# An antibody Fv against ribosomal protein bS6

A protein surface that mixes hydrocarbon with charge poses a double problem: a binder must cover the nonpolar side chains while leaving the charged ones either paired or in water. The strands, helix and loops of this site on small ribosomal subunit protein bS6, from Katanobacteria, form such a surface.

Target sequence: MKKYEIMTLTKGSLGEENAQKFSKQITQVITDLGGKIETNDFWGKRKLSYQIGQEKEGFYEVILFELDPEKINNLKSKLNTNDNLVRYLVTAKS

Starting Fv: VH: QVQLVQSGAEVKKPGASVKVSCKASGYTFTTGSIVWVRQAPGQGLEWMGDLVPKKGYTFYSENFKGRVTMTRDTSTSTVYMELSSLRSEDTAVYYCARSPFIGDAITHWGQGTLVTVSS VL: DIQMTQSPSSLSASVGDRVTITCQASQDEIYEYSWYQQKPGKAPKLLIYYTDNLEDGVPSRFSGSGSGQDYTLTISSLQPEDFATYYCLQVDLVLMTFGQGTKLEIK

This is the structural model for those sequences.
Amino acid sequence: MKKYEIMTLTKGSLGEENAQKFSKQITQVITDLGGKIETNDFWGKRKLSYQIGQEKEGFYEVILFELDPEKINNLKSKLNTNDNLVRYLVTAKS
Amino acid sequence: QVQLVQSGAEVKKPGASVKVSCKASGYTFTTGSIVWVRQAPGQGLEWMGDLVPKKGYTFYSENFKGRVTMTRDTSTSTVYMELSSLRSEDTAVYYCARSPFIGDAITHWGQGTLVTVSS
Amino acid sequence: DIQMTQSPSSLSASVGDRVTITCQASQDEIYEYSWYQQKPGKAPKLLIYYTDNLEDGVPSRFSGSGSGQDYTLTISSLQPEDFATYYCLQVDLVLMTFGQGTKLEIK
């Protein structure tokens, strides 16, 4: 098990309630892969410092979690199929 | 086995546009992202933007916004980068490259396309 | 506006030397780091991803390390084929930013 952090950007058009429901879907994918959630930090809707396609706003969240390193690509593969994610970044934590 | 094959060198006049193609093979085209990076003679690498082929999302560097358009054709597994209003300082080698997951490191690079802008 | 600094910009070294190249973030934000080697007339080549993971086929004399704002690429015993330009890549959620490059030359 290694510690990871994921930052997610979801469509601003989703609305806050649906963005929070989507956050639960992300944590469920992590736990289904045998991971453990440490923290959820839902930042809410924010203006983007840079234009990403046509999106000027989005919902940001940071999740700190533990996962077997062998499962990290499985996590990324599942995230890539999600229609609500505009972008995400997974980083290893020391 | 992953390959990115780019279109050939181009010579353009100031004010023209250039469209560089990048044909991907050896992986599922709709995974990850395609990144465009340029390098002027004797200079470092400069990120231009990327495209996520699955949905066509594009992300452009502020330095190129308004002049760059990235598109894809999923039926031919090809990504295009078009740069308009060319200037002499746009003379560079233009690379397409693959990041197998969104936000990941760049694992495979095309051969590069030299674009020369001269009056 | 500068998000990170790569140093040194150039370096002369002898075969067998230990070489260290650094990228330093200007802010304590969420970034991912990778390292690339580029030889003249060639596309860059990935060496290190996720700060310290060696890409398959890269010699074990290459290593990466870092935490917080300081990230390094180390070549433990320089070989003739290692004379090249090296770049770090800093990735955040919205941007990719290359370091300015470090030209490693034979002494």
């Amino acid at each position: 098990m290694k510690k990871y952090e994921i930052m997610t950007l979801t469509k601003g058009s989703l609305g806050e309630e649906n963005a929070q429901k989507f956050s639960k879907q992300i944590t469920q994918v992590i736990t289904d892969l045998g991971g453990k959630i440490e923290t959820n930090d839902f930042w809410g809707k924010r203006k983007l410092s840079y234009q990403i396609g046509q999106e000027k706003e989005g919902f940001y969240e940071v999740i700190l979690f533990e996962l077997d390193p062998e499962k990290i690509n499985n996590l990324k593969s599942k995230l890539n199929t999600n229609d609500n994610l505009v972008r995400y970044l997974v980083t290893a934590k020391s | 086995q992953v390959q990115l094959v780019q279109s050939g060198a181009e010579v353009k006049k100031p004010g023209a546009s250039v469209k560089v193609s990048c044909k991907a093979s050896g992986y599922t085209f709709t995974t990850g992202s395609i990144v465009w990076v340029r390098q002027a003679p004797g200079q470092g690498l400069e990120w231009m933007g990327d495209l996520v082929p699955k949905k066509g999302y594009t992300f452009y560097s502020e330095n190129f916004k308004g002049r760059v358009t990235m598109t894809r054709d999923t039926s031919t597994s090809t990504v295009y980068m078009e740069l308009s209003s060319l200037r002499s300082e746009d003379t560079a080698v233009y690379y397409c490259a693959r990041s197998p997951f969104i936000g990941d490191a760049i694992t495979h690079w095309g051969q590069g396309t030299l674009v020369t802008v001269s009056s | 506006d500068i998000q990170m600094t790569q140093s040194p910009s150039s370096l002369s070294a002898s075969v067998g030397d230990r070489v260290t190249i650094t990228c330093q973030a200007s802010q304590d934000e969420i970034y991912e780091y990778s390292w690339y080697q580029q030889k003249p007339g060639k596309a860059p080549k990935l060496l290190i991803y996720y700060t310290d993971n060696l890409e398959d086929g890269v010699p074990s004399r290459f290593s990466g390390s870092g935490s917080g704002q300081d990230y390094t690429l180390t070549i433990s015993s320089l070989q003739p084929e290692d004379f090249a330009t090296y770049y770090c890549l800093q990735v955040d959620l919205v941007l990719m930013t290359f370091g300015q490059g470090t030209k490693l030359e034979i002494k």

Numbering runs sequentially along each chain and follows no antibody scheme. All structures and binding outcomes here are computed predictions, not measurements. Each candidate is made from the parent sequence, the best design up to that point.

1. Heavy-chain Phe59, which rests on target Ile52, Val86 and Arg87, changes to Pro, and light-chain Asp92, which grazes target Leu89, to Glu. Introduced into the parent sequence, the pair produces a predicted loss in binding and is dropped. No reliable structure emerges, though losing the aromatic cover and constraining the backbone with proline is a plausible cause.

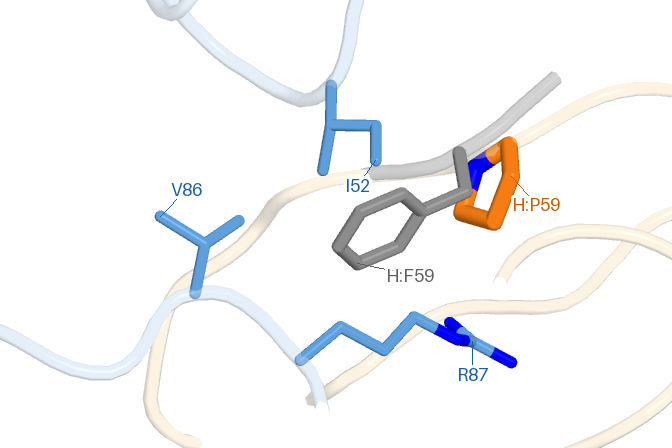
Heavy-chain Phe59 to Pro beside target Ile52, Val86 and Arg87, with the old side chain gray, the new one orange and target residues blue. The close-ups each come from a single predicted structure, whose polar contacts are dashed; the text follows the consensus of the predictions, so the two can differ.

2. The changes are heavy-chain Ser33 to Tyr and Ile102 to Ser, with light-chain Tyr50 to Gln. Ser33 has no steady partner, Ile102 lies against target Arg87, and Tyr50 hydrogen-bonds to target Lys76. Predicted binding goes up, and this becomes the parent sequence. Ser102 meets target Tyr88 and hydrogen-bonds to its backbone, while Tyr33 and Gln50 only brush target Arg87 and Lys76, respectively. Light-chain Ile30 trades target Val62 for Leu89. Satisfying a backbone polar group may supply the gain, but no change is isolated.

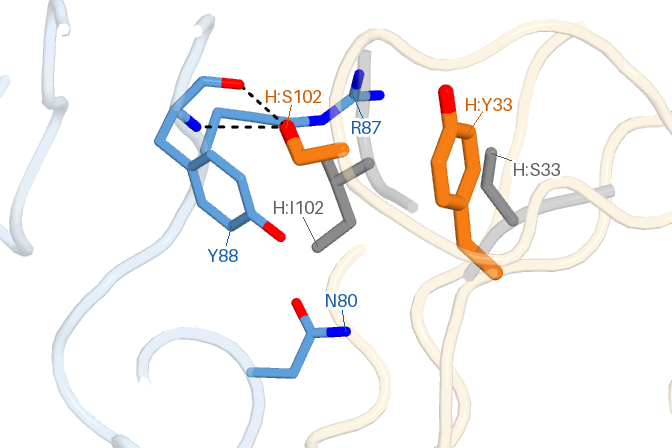
Heavy-chain Ile102 to Ser and Ser33 to Tyr, with target Asn80, Arg87 and Tyr88.

3. Light-chain Asp92, now against target Tyr50, changes to Gly, and light-chain Val94, which skims target Ile52 and Arg87, to Leu. The predicted effect on binding is an improvement, and both are kept. Gly92 lightly touches target Arg87 and Leu89, while Leu94 adds faint contacts with target Leu9, Tyr50 and Tyr60. A more flexible loop with a longer nonpolar side chain may fit this hydrophobic patch better.

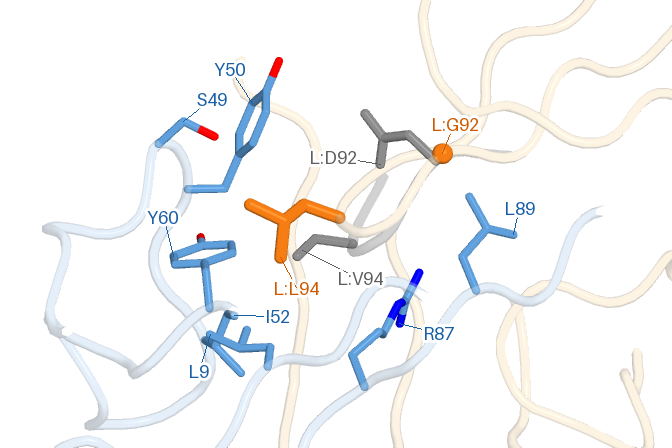
Light-chain Val94 to Leu and Asp92 to Gly, with target Leu9, Tyr50, Ile52, Tyr60, Arg87 and Leu89.

4. Heavy-chain Asp50, salt-bridged to target Arg87, changes to Thr, and light-chain Leu95, at the edge of target Tyr50, to Ile. Together they produce a large predicted loss in binding, so the parent sequence stands. The complex cannot be placed with confidence. Neutral threonine cannot balance the arginine's charge, which is the likelier cause.

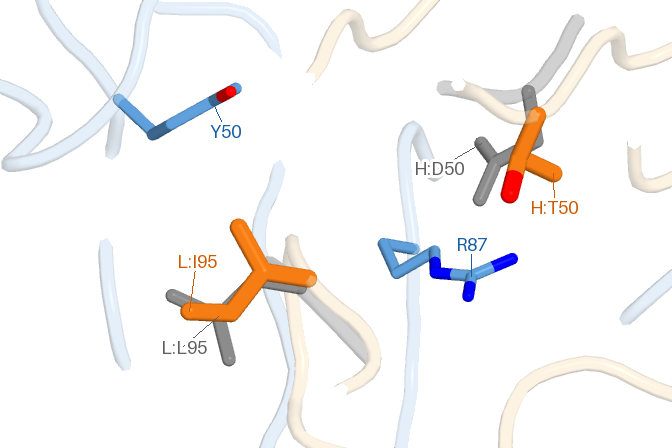
Light-chain Leu95 to Ile and heavy-chain Asp50 to Thr, with target Tyr50 and Arg87.

5. This candidate takes heavy-chain Phe59 to Tyr, heavy-chain Phe101 to Leu and light-chain Ile30 to Leu. On the target, Phe59 covers Ile52, Val86 and Arg87; Phe101 covers helix residues Asn73 and Lys76; and Ile30 covers Glu5, Met7 and Leu89. Computed binding falls sharply, and the changes are discarded. No dependable pose results. Each change is chemically mild, but together they may spoil the fit of closely packed surfaces.

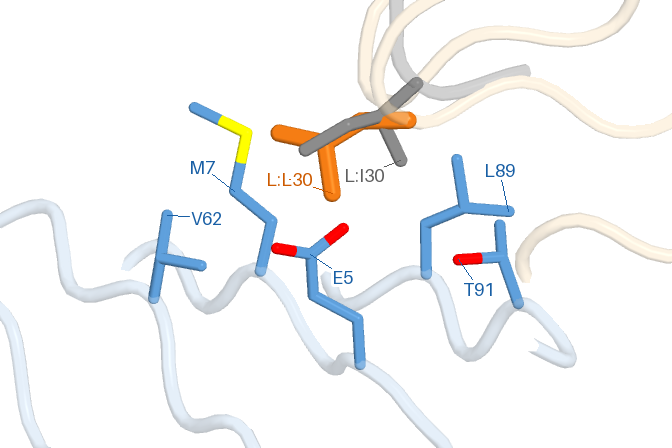
Light-chain Ile30 to Leu, with target Glu5, Met7, Val62, Leu89 and Thr91.

6. Heavy-chain Phe59, on the same patch, changes to Leu, and light-chain Leu93 to Tyr. Leu93 nestles among target Met7, Tyr60, Arg87 and Tyr88, its backbone hydrogen-bonded to Arg87. The expected effect on binding is a large reduction, and neither is kept. The arrangement is uncertain, but tyrosine may be too bulky for the niche, and leucine a poor substitute for a flat ring.

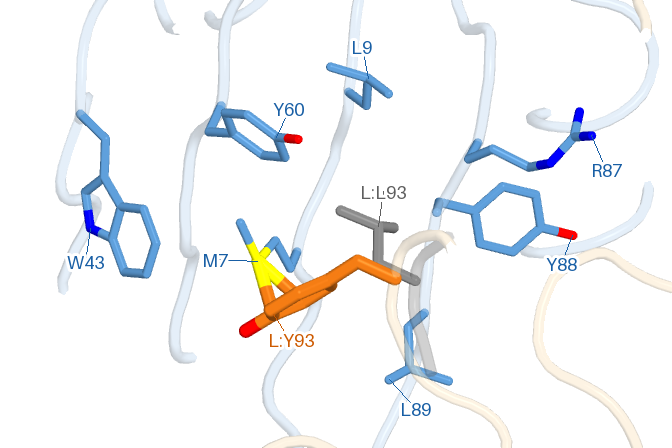
Light-chain Leu93 to Tyr, with target Met7, Trp43, Tyr60, Arg87 and Tyr88.

7. Heavy-chain Phe101, on the target helix, changes to Asp; light-chain Gly92, close to target Arg87 and Leu89, to Asp; and light-chain Leu93, in its niche, to Pro. The set produces a large predicted loss in binding and is abandoned. With no trustworthy structure, the reasons are inferred: carboxylates are costly to bury, and proline lacks both leucine's reach and a backbone NH.

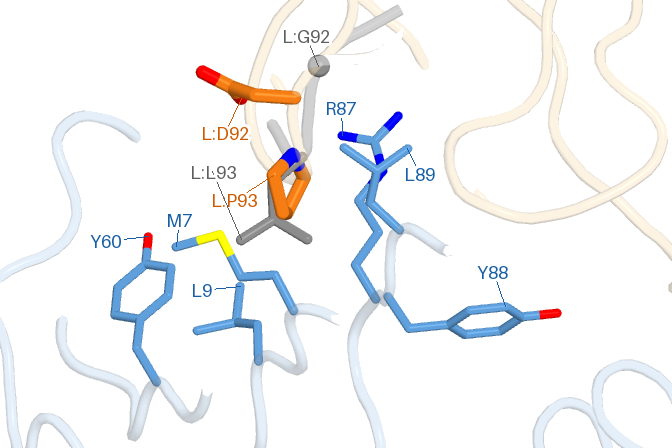
Light-chain Leu93 to Pro and Gly92 to Asp, with target Met7, Tyr60, Arg87, Tyr88 and Leu89.

8. Heavy-chain Asp50, the partner of target Arg87, changes to Thr, and light-chain Glu32, lying on target Leu89 and Thr91, to Pro. Modelled binding is far down against the parent sequence, which is retained. No pose is secure. The recurrence of Thr50 points to the lost salt bridge, although proline may also distort its loop.

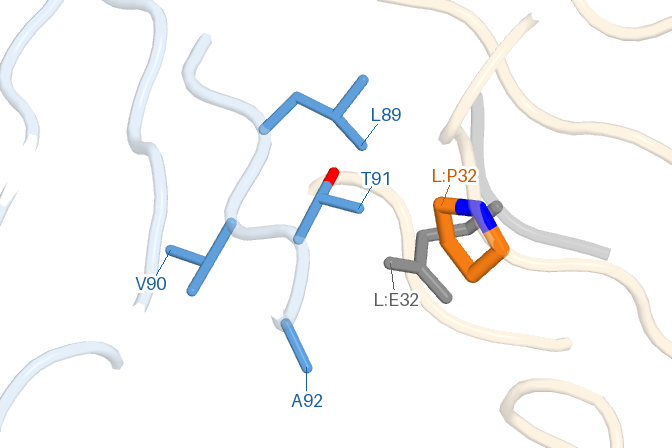
Light-chain Glu32 to Pro, with target Leu89, Val90, Thr91 and Ala92.

9. The changes are heavy-chain Asp50 to Arg and Phe59 to Tyr, with light-chain Leu93 to Ile. All three original residues contact target Arg87. The computed effect on binding is a large reduction, and none is carried forward. The geometry is unresolved, but Arg50 would set like charges together, and isoleucine's branching may fit the niche poorly.

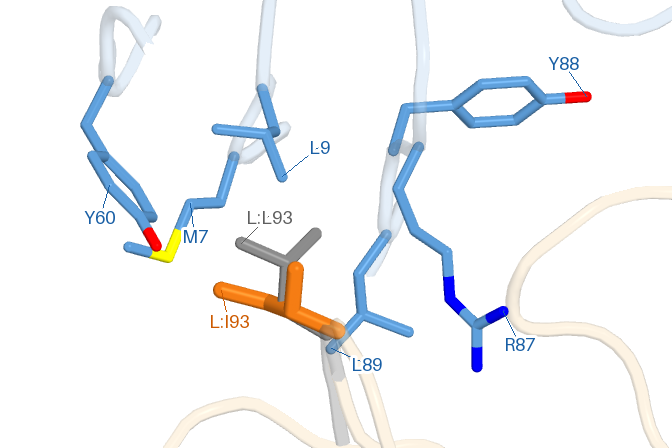
Light-chain Leu93 to Ile, laid onto the earlier design's pose, with target Met7, Tyr60, Arg87 and Tyr88.

10. Heavy-chain Lys55, salt-bridged to target Asp83 and near the like charge of target Lys11, changes to Arg. Heavy-chain Gly103, which grazes target Tyr88 and Leu89, changes to Ala. The pair produces a predicted gain in binding and joins the parent sequence. Arg55 keeps lysine's neighbors, while the new methyl group sits on Leu89, perhaps filling a small gap. Elsewhere, heavy-chain Tyr57 reaches target Gly53 and heavy-chain Lys65 reaches target Ser49 and Tyr50, while light-chain Glu32 leaves target Leu89 and Thr91.

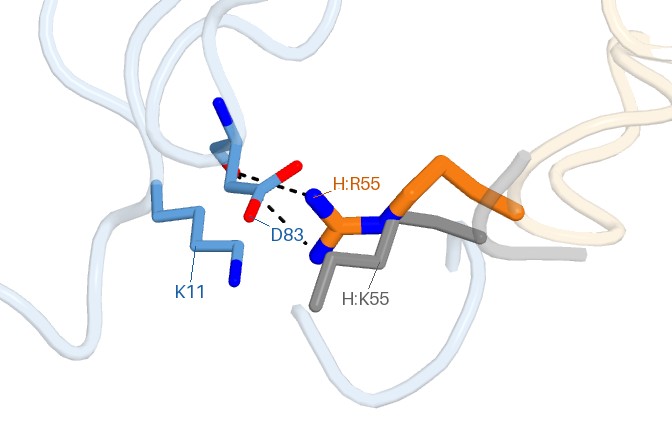
Heavy-chain Lys55 to Arg, with target Lys11 and Asp83.

11. Heavy-chain Phe59, still on target Ile52, Val86 and Arg87, changes to Ser, and heavy-chain Asp104, salt-bridged to target Lys76, to Tyr. Predicted binding drops steeply, and the parent sequence stays. No convincing complex is found, probably because a nonpolar cover and a charge pair disappear together.

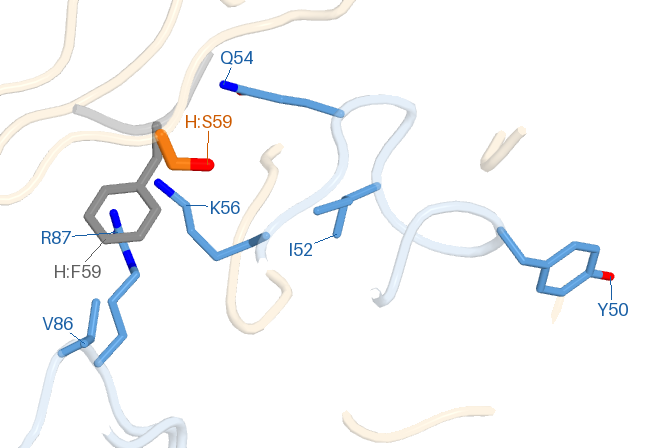
Heavy-chain Phe59 to Ser, with target Tyr50, Ile52, Val86 and Arg87.

12. The heavy chain receives Thr31 to Ser, Pro53 to Val and Gly56 to Asp, all at positions without steady target contact. The predicted effect on binding is roughly neutral, and the changes are not adopted. The new residues also make no lasting contact, which probably explains the tolerance.

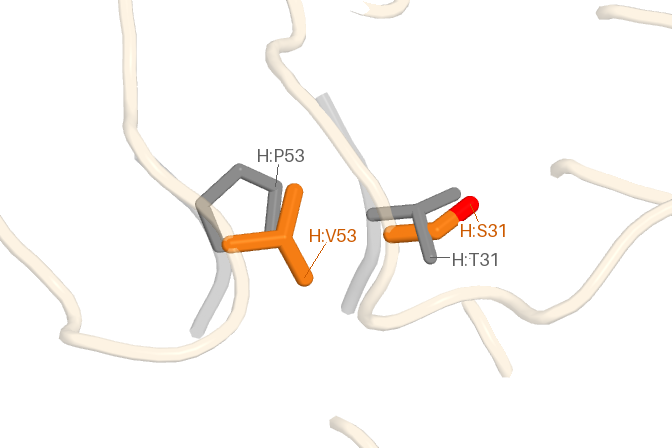
Heavy-chain Thr31 to Ser and Pro53 to Val, with no target residue near enough to draw.

13. Heavy-chain Arg55, paired with target Asp83, changes to Asn; heavy-chain Ala103, on target Leu89, to Ile; and light-chain Leu93, in its niche, to Asp. These produce a large predicted loss in binding and are set aside. New contacts cannot be assigned reliably. A charge in the largely nonpolar niche is a likely penalty, with the lost charge pair and crowding at Leu89 also possible.

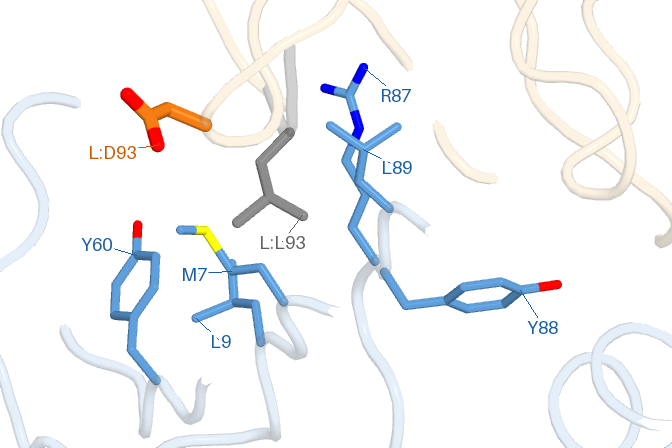
Light-chain Leu93 to Asp, with target Met7, Leu9, Tyr60, Arg87, Tyr88 and Leu89.

14. The heavy chain receives Pro53 to Val, Gly56 to Asp and Ala105 to Tyr, again at positions without steady target contact. Predicted binding rises sharply, and this becomes the parent sequence. None of the new residues holds the target, but the pose shifts. Heavy-chain Tyr33, Val52 and Arg55 gather at target Asn80, with Tyr33 and Arg55 making hydrogen bonds. Arg55 gives up its salt bridge to target Asp83, and heavy-chain Tyr57 leaves target Ile52 and Gly53. Comparison with candidate 12 suggests an indirect role for Tyr105, though that candidate also differs at heavy-chain position 31, and the contacts do not explain the shift.

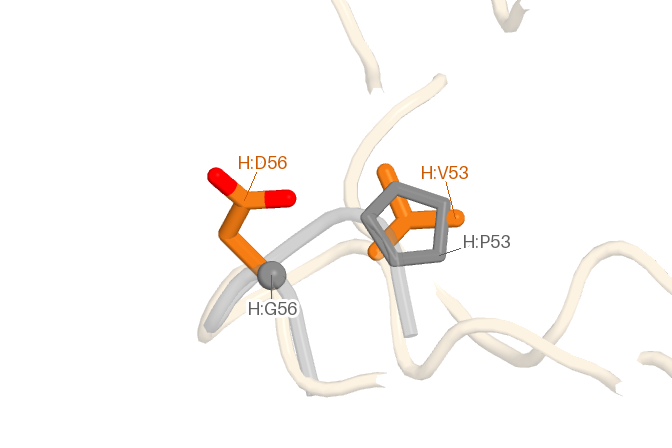
Heavy-chain Pro53 to Val and Gly56 to Asp, with the old binder laid onto the new pose and no target residue near enough to draw.

15. Light-chain Gln50, which brushes target Lys76, changes to Tyr, and light-chain Val91, which brushes target Leu89, to Thr. The predicted effect on binding is a reduction, and both are dropped. Tyr50 regains its hydrogen bond to Lys76, Thr91 stays marginal, and the pose shifts again. Contacts appear elsewhere, including heavy-chain Phe59 on target Ile52, but heavy-chain Tyr33 and Val52 lose target Asn80, and heavy-chain Arg55 loses target Thr81. Those losses may outweigh the gains.

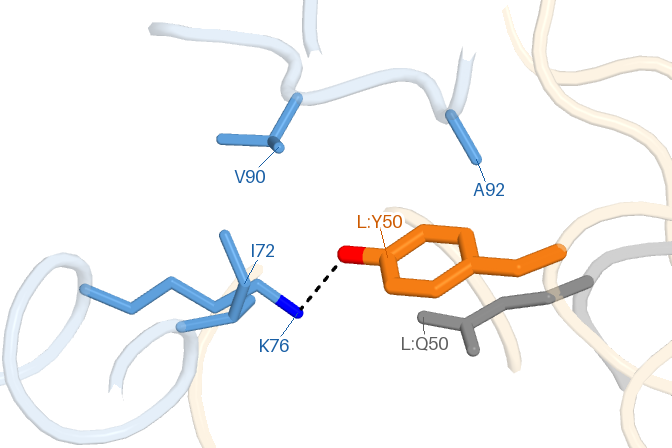
Light-chain Gln50 to Tyr, with target Ile72, Lys76, Val90 and Ala92.

Candidate 14 is the best overall, with a confidently modelled interface and far better predicted binding than the start. It carries heavy-chain Tyr33, Val53, Arg55, Asp56, Ser102, Ala103 and Tyr105, and light-chain Gln50, Gly92 and Leu94.

Final Fv: VH: QVQLVQSGAEVKKPGASVKVSCKASGYTFTTGYIVWVRQAPGQGLEWMGDLVVKRDYTFYSENFKGRVTMTRDTSTSTVYMELSSLRSEDTAVYYCARSPFSADYITHWGQGTLVTVSS VL: DIQMTQSPSSLSASVGDRVTITCQASQDEIYEYSWYQQKPGKAPKLLIYQTDNLEDGVPSRFSGSGSGQDYTLTISSLQPEDFATYYCLQVGLLLMTFGQGTKLEIK

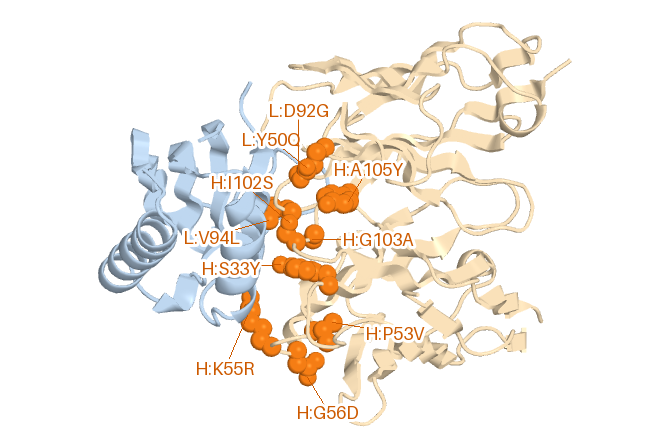
The final complex, with the target pale blue, the binder pale orange and side chains that differ from the start as orange spheres.

The predictions favor a binder built around target Arg87, with a carboxylate at heavy-chain 50, phenylalanine at heavy-chain 59, and leucine at light-chain 93 reaching toward target Met7 and Tyr60. Along the target helix, they favor an aromatic ring at heavy-chain 101 and an acid at 104 beside Lys76, with hydrogen-bonding side chains at heavy-chain 33 and 55 around Asn80. Small residues suit heavy-chain 102 and 103, and in the final pose the backbone of light-chain 93 to 95 hydrogen-bonds to the target loop bearing Gln51 and Gln54. The predictions disfavor removing or reversing the charge at heavy-chain 50, and replacing heavy-chain Phe59 or light-chain Leu93 even with close relatives. Because those changes always come with others, their individual costs remain inferred.